# A Nanobody Against a DUF1048 Domain: Nineteen Mutants at One Interface

The target was a DUF1048 domain-containing protein from Lactobacillaceae, and the starting design was a nanobody of 119 residues. No binding was measured for this study: the structures and the outcomes alike are computed. Residues are numbered sequentially along each chain, so nanobody positions may differ from standard antibody numbering.

Target sequence: MKISWKKMREDKKWYRDYQAKEKELPETYQTAIKALDAYLMQFWGTDEFMNLLDDMLAIFQENASENVPINALVGDDPVAFADELLAQYQQATWMRKQQDKLRNAFKALKS

Starting design: QVQLVESGGGLVQAGGSLRLSCAASGSNFIILDMGWYRQAPGKQRELVATIFFRGNVYYADSVKGRFTISRDNAKNTVYLQMNSLKPEDTAVYYCRHLGRVGFPLNDYWGQGTQVTVSS

The predicted pose of the binder on its target:
Amino acid sequence: MKISWKKMREDKKWYRDYQAKEKELPETYQTAIKALDAYLMQFWGTDEFMNLLDDMLAIFQENASENVPINALVGDDPVAFADELLAQYQQATWMRKQQDKLRNAFKALKS
Amino acid sequence: QVQLVESGGGLVQAGGSLRLSCAASGSNFIILDMGWYRQAPGKQRELVATIFFRGNVYYADSVKGRFTISRDNAKNTVYLQMNSLKPEDTAVYYCRHLGRVGFPLNDYWGQGTQVTVSS
């Protein structure tokens, strides 16, 4: 994978800003979202994946402000929660990126 | 655009029941949670119940055991079954969806439906 110095700095800044927002959550919410981050980051495929994480943070922020217990939001299986969220954002995943690379390689052969 | 249409409100005697429904119309691509809020005169809007995208639910303490939230995914419709109604349940009830058509995530709100519980 070829990554520019500018893109690396931009991604690091985005992630620091995202983490700063997470620190404003109640402690149980912070523990949960950090564990989910560690799982979900394995599937980063494009910058659109940032939208998945931002949307998860928004759901967490709103329900924390309503004093919803984290277990009511996430349910009894945090893997199922994360996987269903990933399914809704399939275009942003690493697998989608690899599929597109393969398709694009074959488009060049037809020209 | 997403449009939310609420129905099922009205006047009911204490101890009675009502069923609210909220249908989403338009092209929806992602809906992450659905729920009901209420606002009584002179009070802040408060969360009543939420159903999340995997089907797990949350209820405010004031309605737990009396209200049941459910949904019909095929119709993009959320329901609130309200039993054992009390005068303090009198409020305008608002349907809310958290979702997106594109980016970013947005709140979608209904116009509200009046529920009045007489003693």

In its modelled pose, the starting design lay across target helices and the short loop around V68 and P69. From CDR1, L32 sat against the target's D55 and I59. In CDR2, F52 and F53 covered nonpolar surface that included L73, F81 and L85, Y58 rested on V68, P69 and A72, and N56 hydrogen-bonded to the target's backbone. CDR3 supplied charge: R96 formed a salt bridge with E62 and R100 another with D55, while D107 lay near E62, an acid beside an acid. The framework residues Y37 and L47 met E66. Each mutant below was compared with the best design so far, which at the outset was this one.

(1) The first mutant carried N56H, in CDR2. The side chain of N56 had hydrogen-bonded to the backbone of the target's A72 and L73. The mutant was predicted to bind far worse, and the starting design was kept. Its interface could not be modelled with confidence, so any new contacts are unknown. Histidine is bulkier than asparagine, and probably could not take over those hydrogen bonds in the same space.

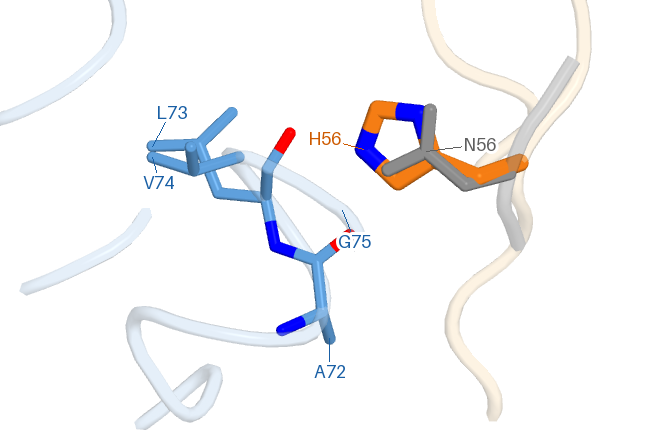
Close-up of N56H laid onto the earlier design's pose, near target residues A72, L73, V74 and G75; the old side chain is gray, the new one orange and the target's residues blue. Throughout, dashed lines are the polar contacts of just the one model drawn; the description keeps to bonds found in a majority of the models.

(2) The next mutation was Y58N, at the far end of CDR2, where the tyrosine ring had rested on the target's V68, P69 and A72. This mutant ranked far lower in the prediction and was not carried forward. No reliable pose came with it. A likely reason is that asparagine, small and polar, cannot cover this nonpolar patch as an aromatic ring does.

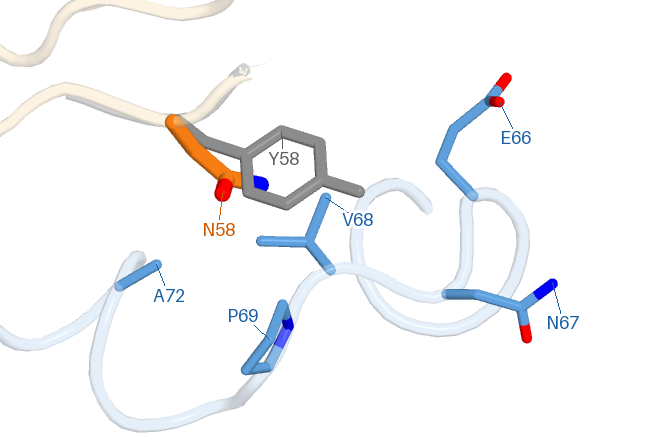
Close-up of Y58N laid onto the earlier design's pose, with target residues E66, N67, V68, P69 and A72.

(3) R54S replaced a long, charged CDR2 side chain that had lain against the target's A80, F81 and E84. The mutant came out ahead in the prediction, by a plain margin, and became the best design so far. S54 kept only the contact with E84, while N56 now hydrogen-bonded to the backbone of L73 and V74 instead of A72 and L73. The gain came despite the loss of a positive charge near an acid, so the smaller size of serine may be what mattered.

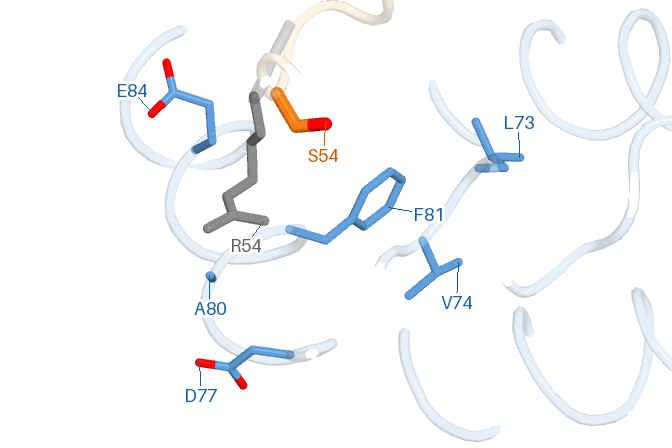
Close-up of R54S, with target residues L73, V74, D77, A80, F81 and E84.

(4) L98V shortened a CDR3 side chain that had packed against the target's I59. The mutation was predicted to be tolerated, with little change either way, and the best design so far stayed in place. V98 still touched I59. Elsewhere, I30 of the nanobody picked up Q88 and Y89, while R100 lost its hydrogen bond to Y89. Valine is also nonpolar, which probably explains why the swap cost so little.

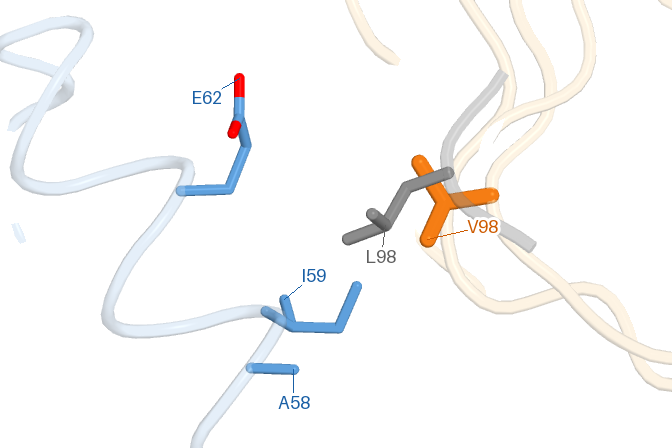
Close-up of L98V, with target residues A58, I59 and E62.

(5) Two mutations came together here: F52K in CDR2 and F103Q in CDR3. F52 had packed on the target's N63 and L73, and F103 on N51. The pair was predicted to be severely damaging and was dropped. The model gave no dependable placement for either new side chain. Both changes gave up an aromatic ring for a polar or charged group, a poor exchange on partly nonpolar surface, but the cost cannot be divided between them.

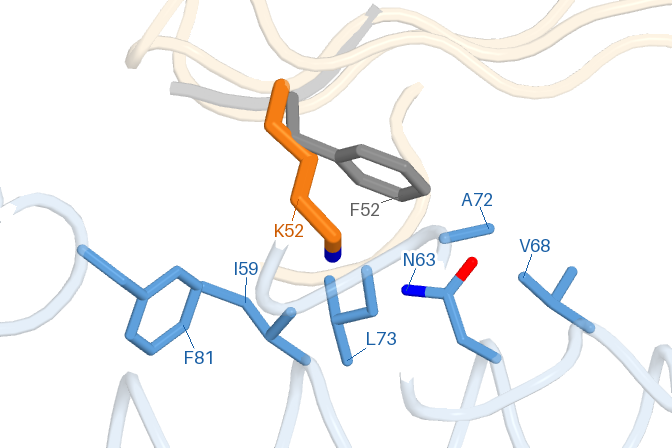
Close-up of F52K laid onto the earlier design's pose, with target residues I59, N63, V68, A72, L73 and F81.

(6) R96N altered the CDR3 arginine that had packed on the target's E62 and formed a salt bridge with it. The mutant was predicted to destabilize the complex strongly, leaving the best design so far unchanged. Its pose was too uncertain to read contacts from. Asparagine has no charge with which to answer E62, and the lost salt bridge is the probable cause.

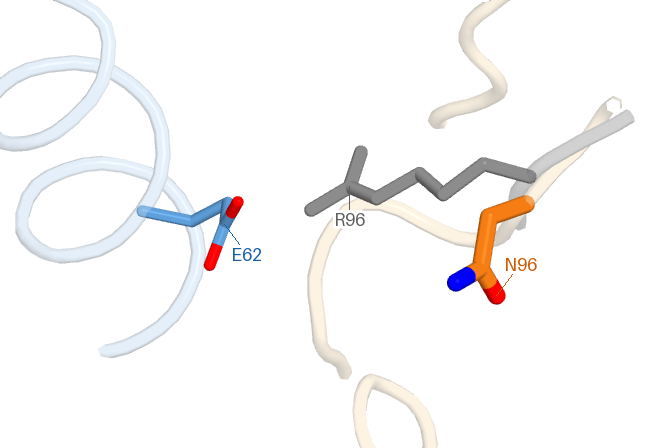
Close-up of R96N laid onto the earlier design's pose, with target residue E62.

(7) R100N made the same substitution at the other CDR3 arginine, which had formed a salt bridge with the target's D55 and a hydrogen bond to Y89. This time the prediction barely moved, and the mutant was not adopted. N100 hydrogen-bonded to D55, I30 gained contact with Q88 and Y89, and D107 no longer sat close to E62. The new hydrogen bond may have made up for part of the lost salt bridge.

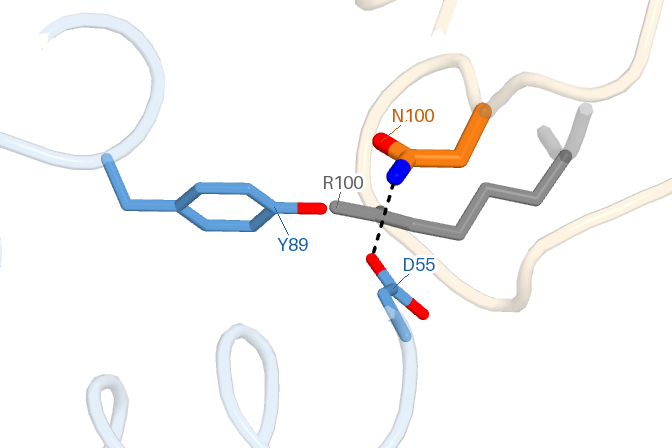
Close-up of R100N, with target residues D55 and Y89.

(8) N56Y returned to the CDR2 asparagine, whose side chain now hydrogen-bonded to the backbone of the target's L73 and V74. The mutant ranked far lower in the prediction, and the best design so far stood. Where the tyrosine would settle could not be told. As with histidine, a large ring probably does not fit the place of a compact amide.

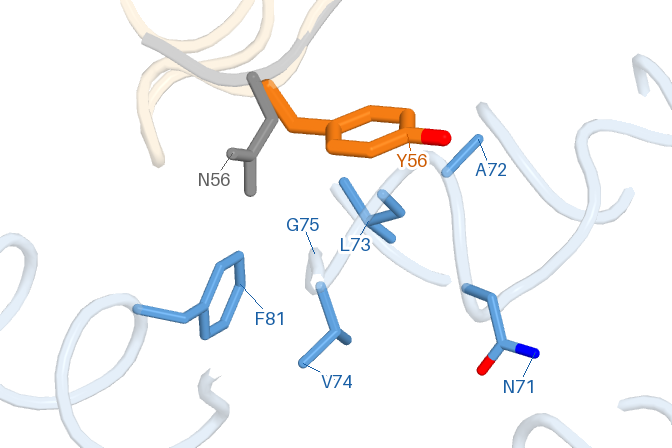
Close-up of N56Y laid onto the earlier design's pose, with target residues N71, A72, L73, V74, G75 and F81.

(9) This mutant joined S54A in CDR2 to R96I in CDR3. S54 had touched the target's E84, and R96 had held its salt bridge with E62. Together they were predicted to bind worse, and they were not kept. A54 still touched E84, but I96 made only slight contact with E62. Loss of the charge pair is the likelier cause, though the two mutations were not separated.

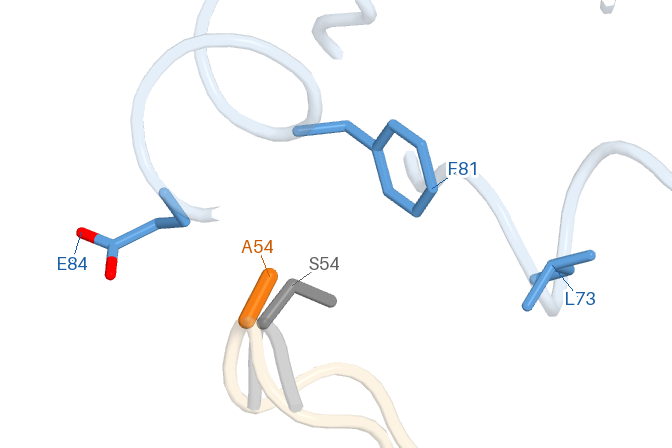
Close-up of S54A, with target residues L73, F81 and E84.

(10) N56L and R96H were combined next. The first removed the side chain that hydrogen-bonded to the backbone of the target's L73 and V74; the second replaced the arginine paired with E62. The mutant came out far behind in the prediction and was set aside, again without a trustworthy pose. Leucine cannot form N56's hydrogen bonds, and histidine is a weaker partner for an acid than arginine; how much each contributed is unknown.

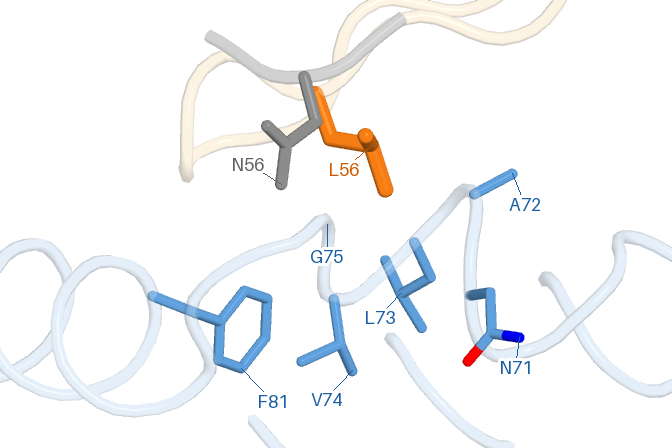
Close-up of N56L laid onto the earlier design's pose, with target residues N71, A72, L73, V74, G75 and F81.

(11) S54K placed a long, positively charged side chain where serine had touched the target's E84. The mutant was predicted to bind worse, so serine remained. K54 also touched E84, and the hydrogen bonds of N56 moved back from V74 to A72, with L73 retained. Opposite charge near E84 evidently brought no predicted benefit; as with the original arginine, length may have been the drawback.

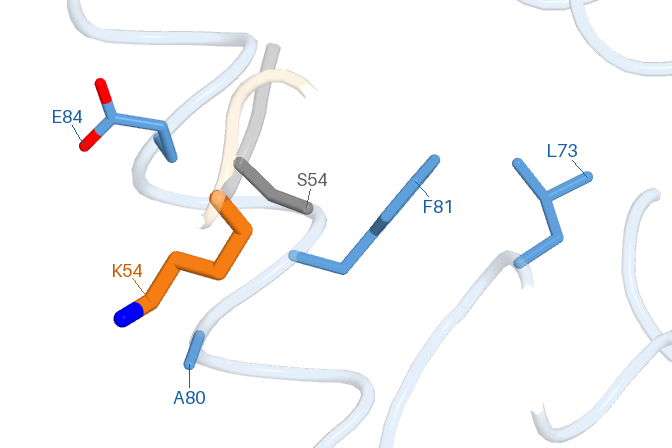
Close-up of S54K, with target residues L73, A80, F81 and E84.

(12) L32E changed the CDR1 leucine that had packed on the target's D55 and I59. It ranked lower in the prediction and was not carried forward. E32 held no lasting contact with the target, although I31 gained Q88 and Y89 and L98 gained E62. An acid is poorly suited to a place between a nonpolar residue and another acid, D55.

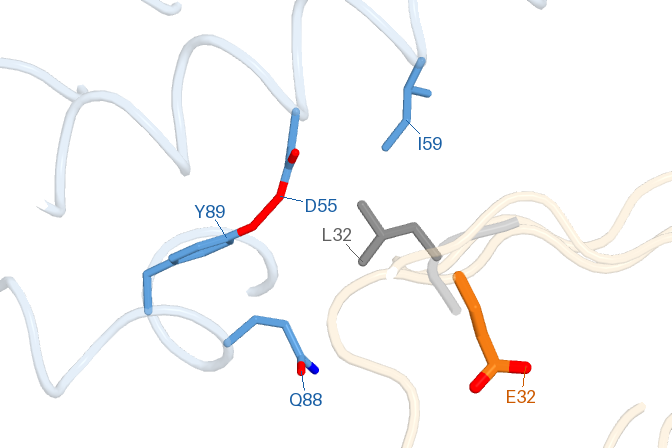
Close-up of L32E, with target residues D55, I59, Q88 and Y89.

(13) L105S trimmed a CDR3 leucine that had packed on the target's D55 and A58. The mutation was predicted to be close to neutral, and the best design so far was retained. S105 made only faint contact with those two residues, while L98 gained A58. That new nonpolar contact may have offset some of the loss.

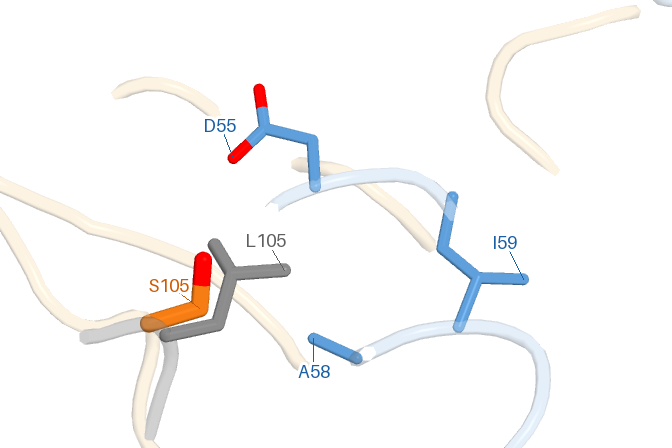
Close-up of L105S, with target residues D55, A58 and I59.

(14) F53N and R100Y were made together. F53, in CDR2, had packed on the target's I59, F81, E84 and L85; R100 had bridged to D55 and hydrogen-bonded to Y89. The pair was predicted to be highly damaging and was rejected, with no clear view of the new contacts. Putting polar asparagine on the nonpolar surface under F53 is a plausible cause, but R100Y may have contributed.

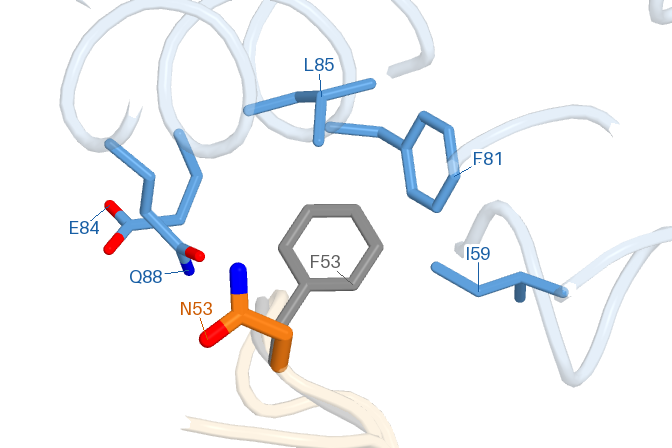
Close-up of F53N laid onto the earlier design's pose, with target residues I59, F81, E84, L85 and Q88.

(15) S54G was paired with F103L. S54 had touched the target's E84, and F103 had packed on N51. The mutant was predicted to bind far worse, and neither mutation was kept. The modelled interface was too unsure to interpret. Glycine has no side chain and leucine no aromatic ring, but the contacts do not show which loss mattered.

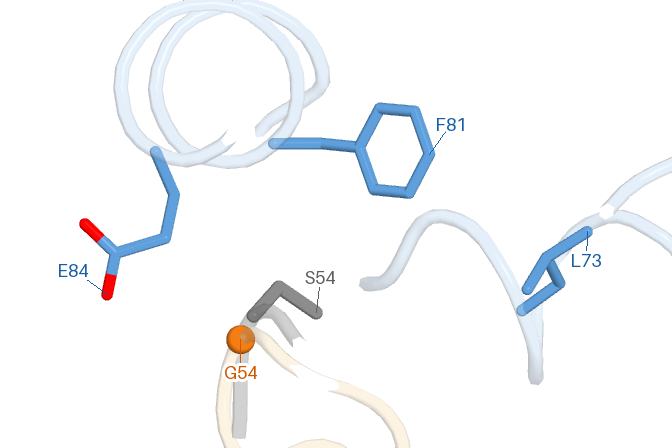
Close-up of S54G, with target residues L73, F81 and E84.

(16) F52I and D107A were introduced together. F52 had packed on the target's N63 and L73, and D107 had sat near E62, like charge facing like. The mutant was predicted to stabilize the complex by a large margin and became the best design so far. I52 packed on L73 and F81, while A107 had no lasting contact; L32 gained Q88, L98 gained E62 and L105 gained I59. A better nonpolar fit and relief of repulsion could both have helped, but the two were never separated.

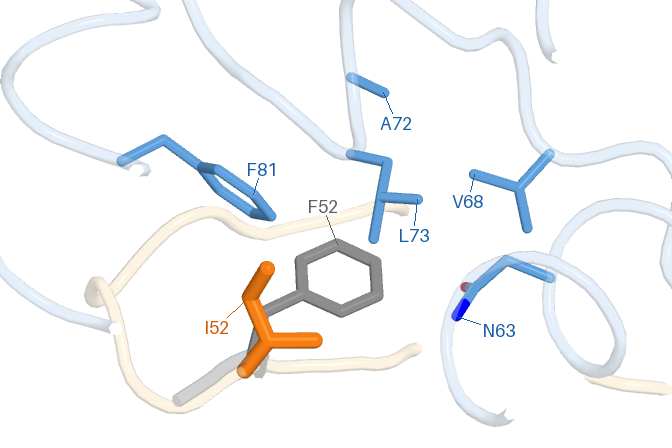
Close-up of F52I, with target residues N63, V68, A72, L73 and F81.

(17) N56S was joined to L98V. N56 had hydrogen-bonded to the backbone of the target's L73 and V74, and L98 had packed on I59 and E62. This mutant ranked far lower in the prediction and was not adopted. Its contacts could not be resolved. Serine is shorter than asparagine and may not have reached the same backbone, but L98V may have added to the cost.

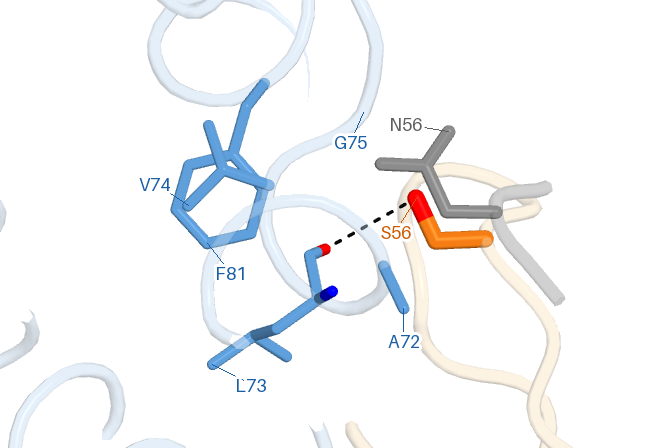
Close-up of N56S in the mutant with L98V, with target residues A72, L73, V74, G75 and F81.

(18) N56S appeared again, now with L32F in CDR1. L32 had packed on the target's D55, I59 and Q88, and N56 had kept its two backbone hydrogen bonds. The pair was predicted to bind worse, and the best design so far held its place. F32 touched D55 and I59 but not Q88, S56 only grazed the A72–G75 stretch, and Y37 lost its hydrogen bond to E62. The missing hydrogen bonds are a likely part of the cause, with L32F's share unknown.

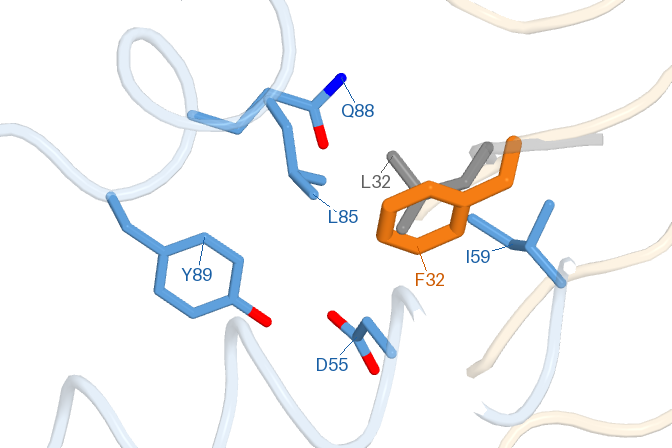
Close-up of L32F, with target residues D55, I59, L85, Q88 and Y89.

(19) The last mutant carried N56S alone, at the side chain that hydrogen-bonded to the backbone of the target's L73 and V74. It came out behind in the prediction and was not kept. S56 retained the hydrogen bond to L73 but not the one to V74; R100 also stopped packing on Y89, and L105 on I59. Serine's shorter reach probably accounts for the partial loss.

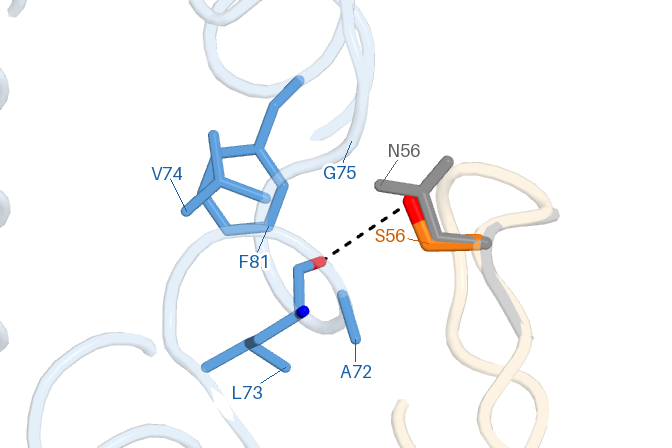
Close-up of N56S as a single mutation, with target residues A72, L73, V74, G75 and F81.

The overall best was therefore mutant 16, which carried R54S, F52I and D107A. It was predicted to bind far better than the starting design, with moderate confidence in its modelled interface.

Final design: QVQLVESGGGLVQAGGSLRLSCAASGSNFIILDMGWYRQAPGKQRELVATIIFSGNVYYADSVKGRFTISRDNAKNTVYLQMNSLKPEDTAVYYCRHLGRVGFPLNAYWGQGTQVTVSS

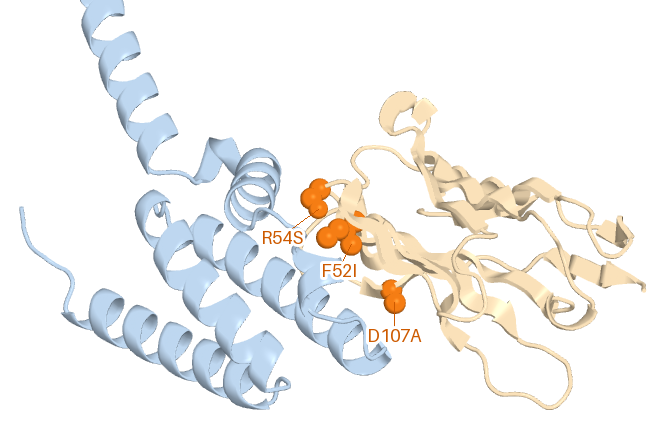
The whole final complex, with the target pale blue, the nanobody pale orange and the side chains that differ from the start shown as orange spheres.

What did this target want from a binder? The predictions favored an asparagine at position 56, reaching the backbone around L73 and V74. Histidine and tyrosine were strongly disfavored there, serine alone was a plain step down, and leucine failed in company with another mutation. They also favored arginine at 96 to answer E62: asparagine alone was very costly, and isoleucine and histidine fared badly in combinations. Tyrosine at 58 suited the V68–P69 patch far better than asparagine.

At 32, leucine was favored over glutamate, while phenylalanine was tested only beside N56S. At 54, serine was favored over arginine and lysine, so length was best avoided despite the nearby acid; alanine and glycine remain unresolved. Isoleucine at 52 and alanine at 107 belonged to the best design, but their separate effects are unknown. Aromatic residues at 53 and 103 are sensible to keep, though their replacements were tested only in pairs.

Other positions were more forgiving. Asparagine at 100 and serine at 105 were tolerated. So was valine at 98 on its own, but the mutant combining it with N56S ranked below N56S alone, so that tolerance may depend on the rest of the interface. Overall, the predictions favored nonpolar side chains over I59, L73 and F81, a positive charge at E62, and no added acid near D55.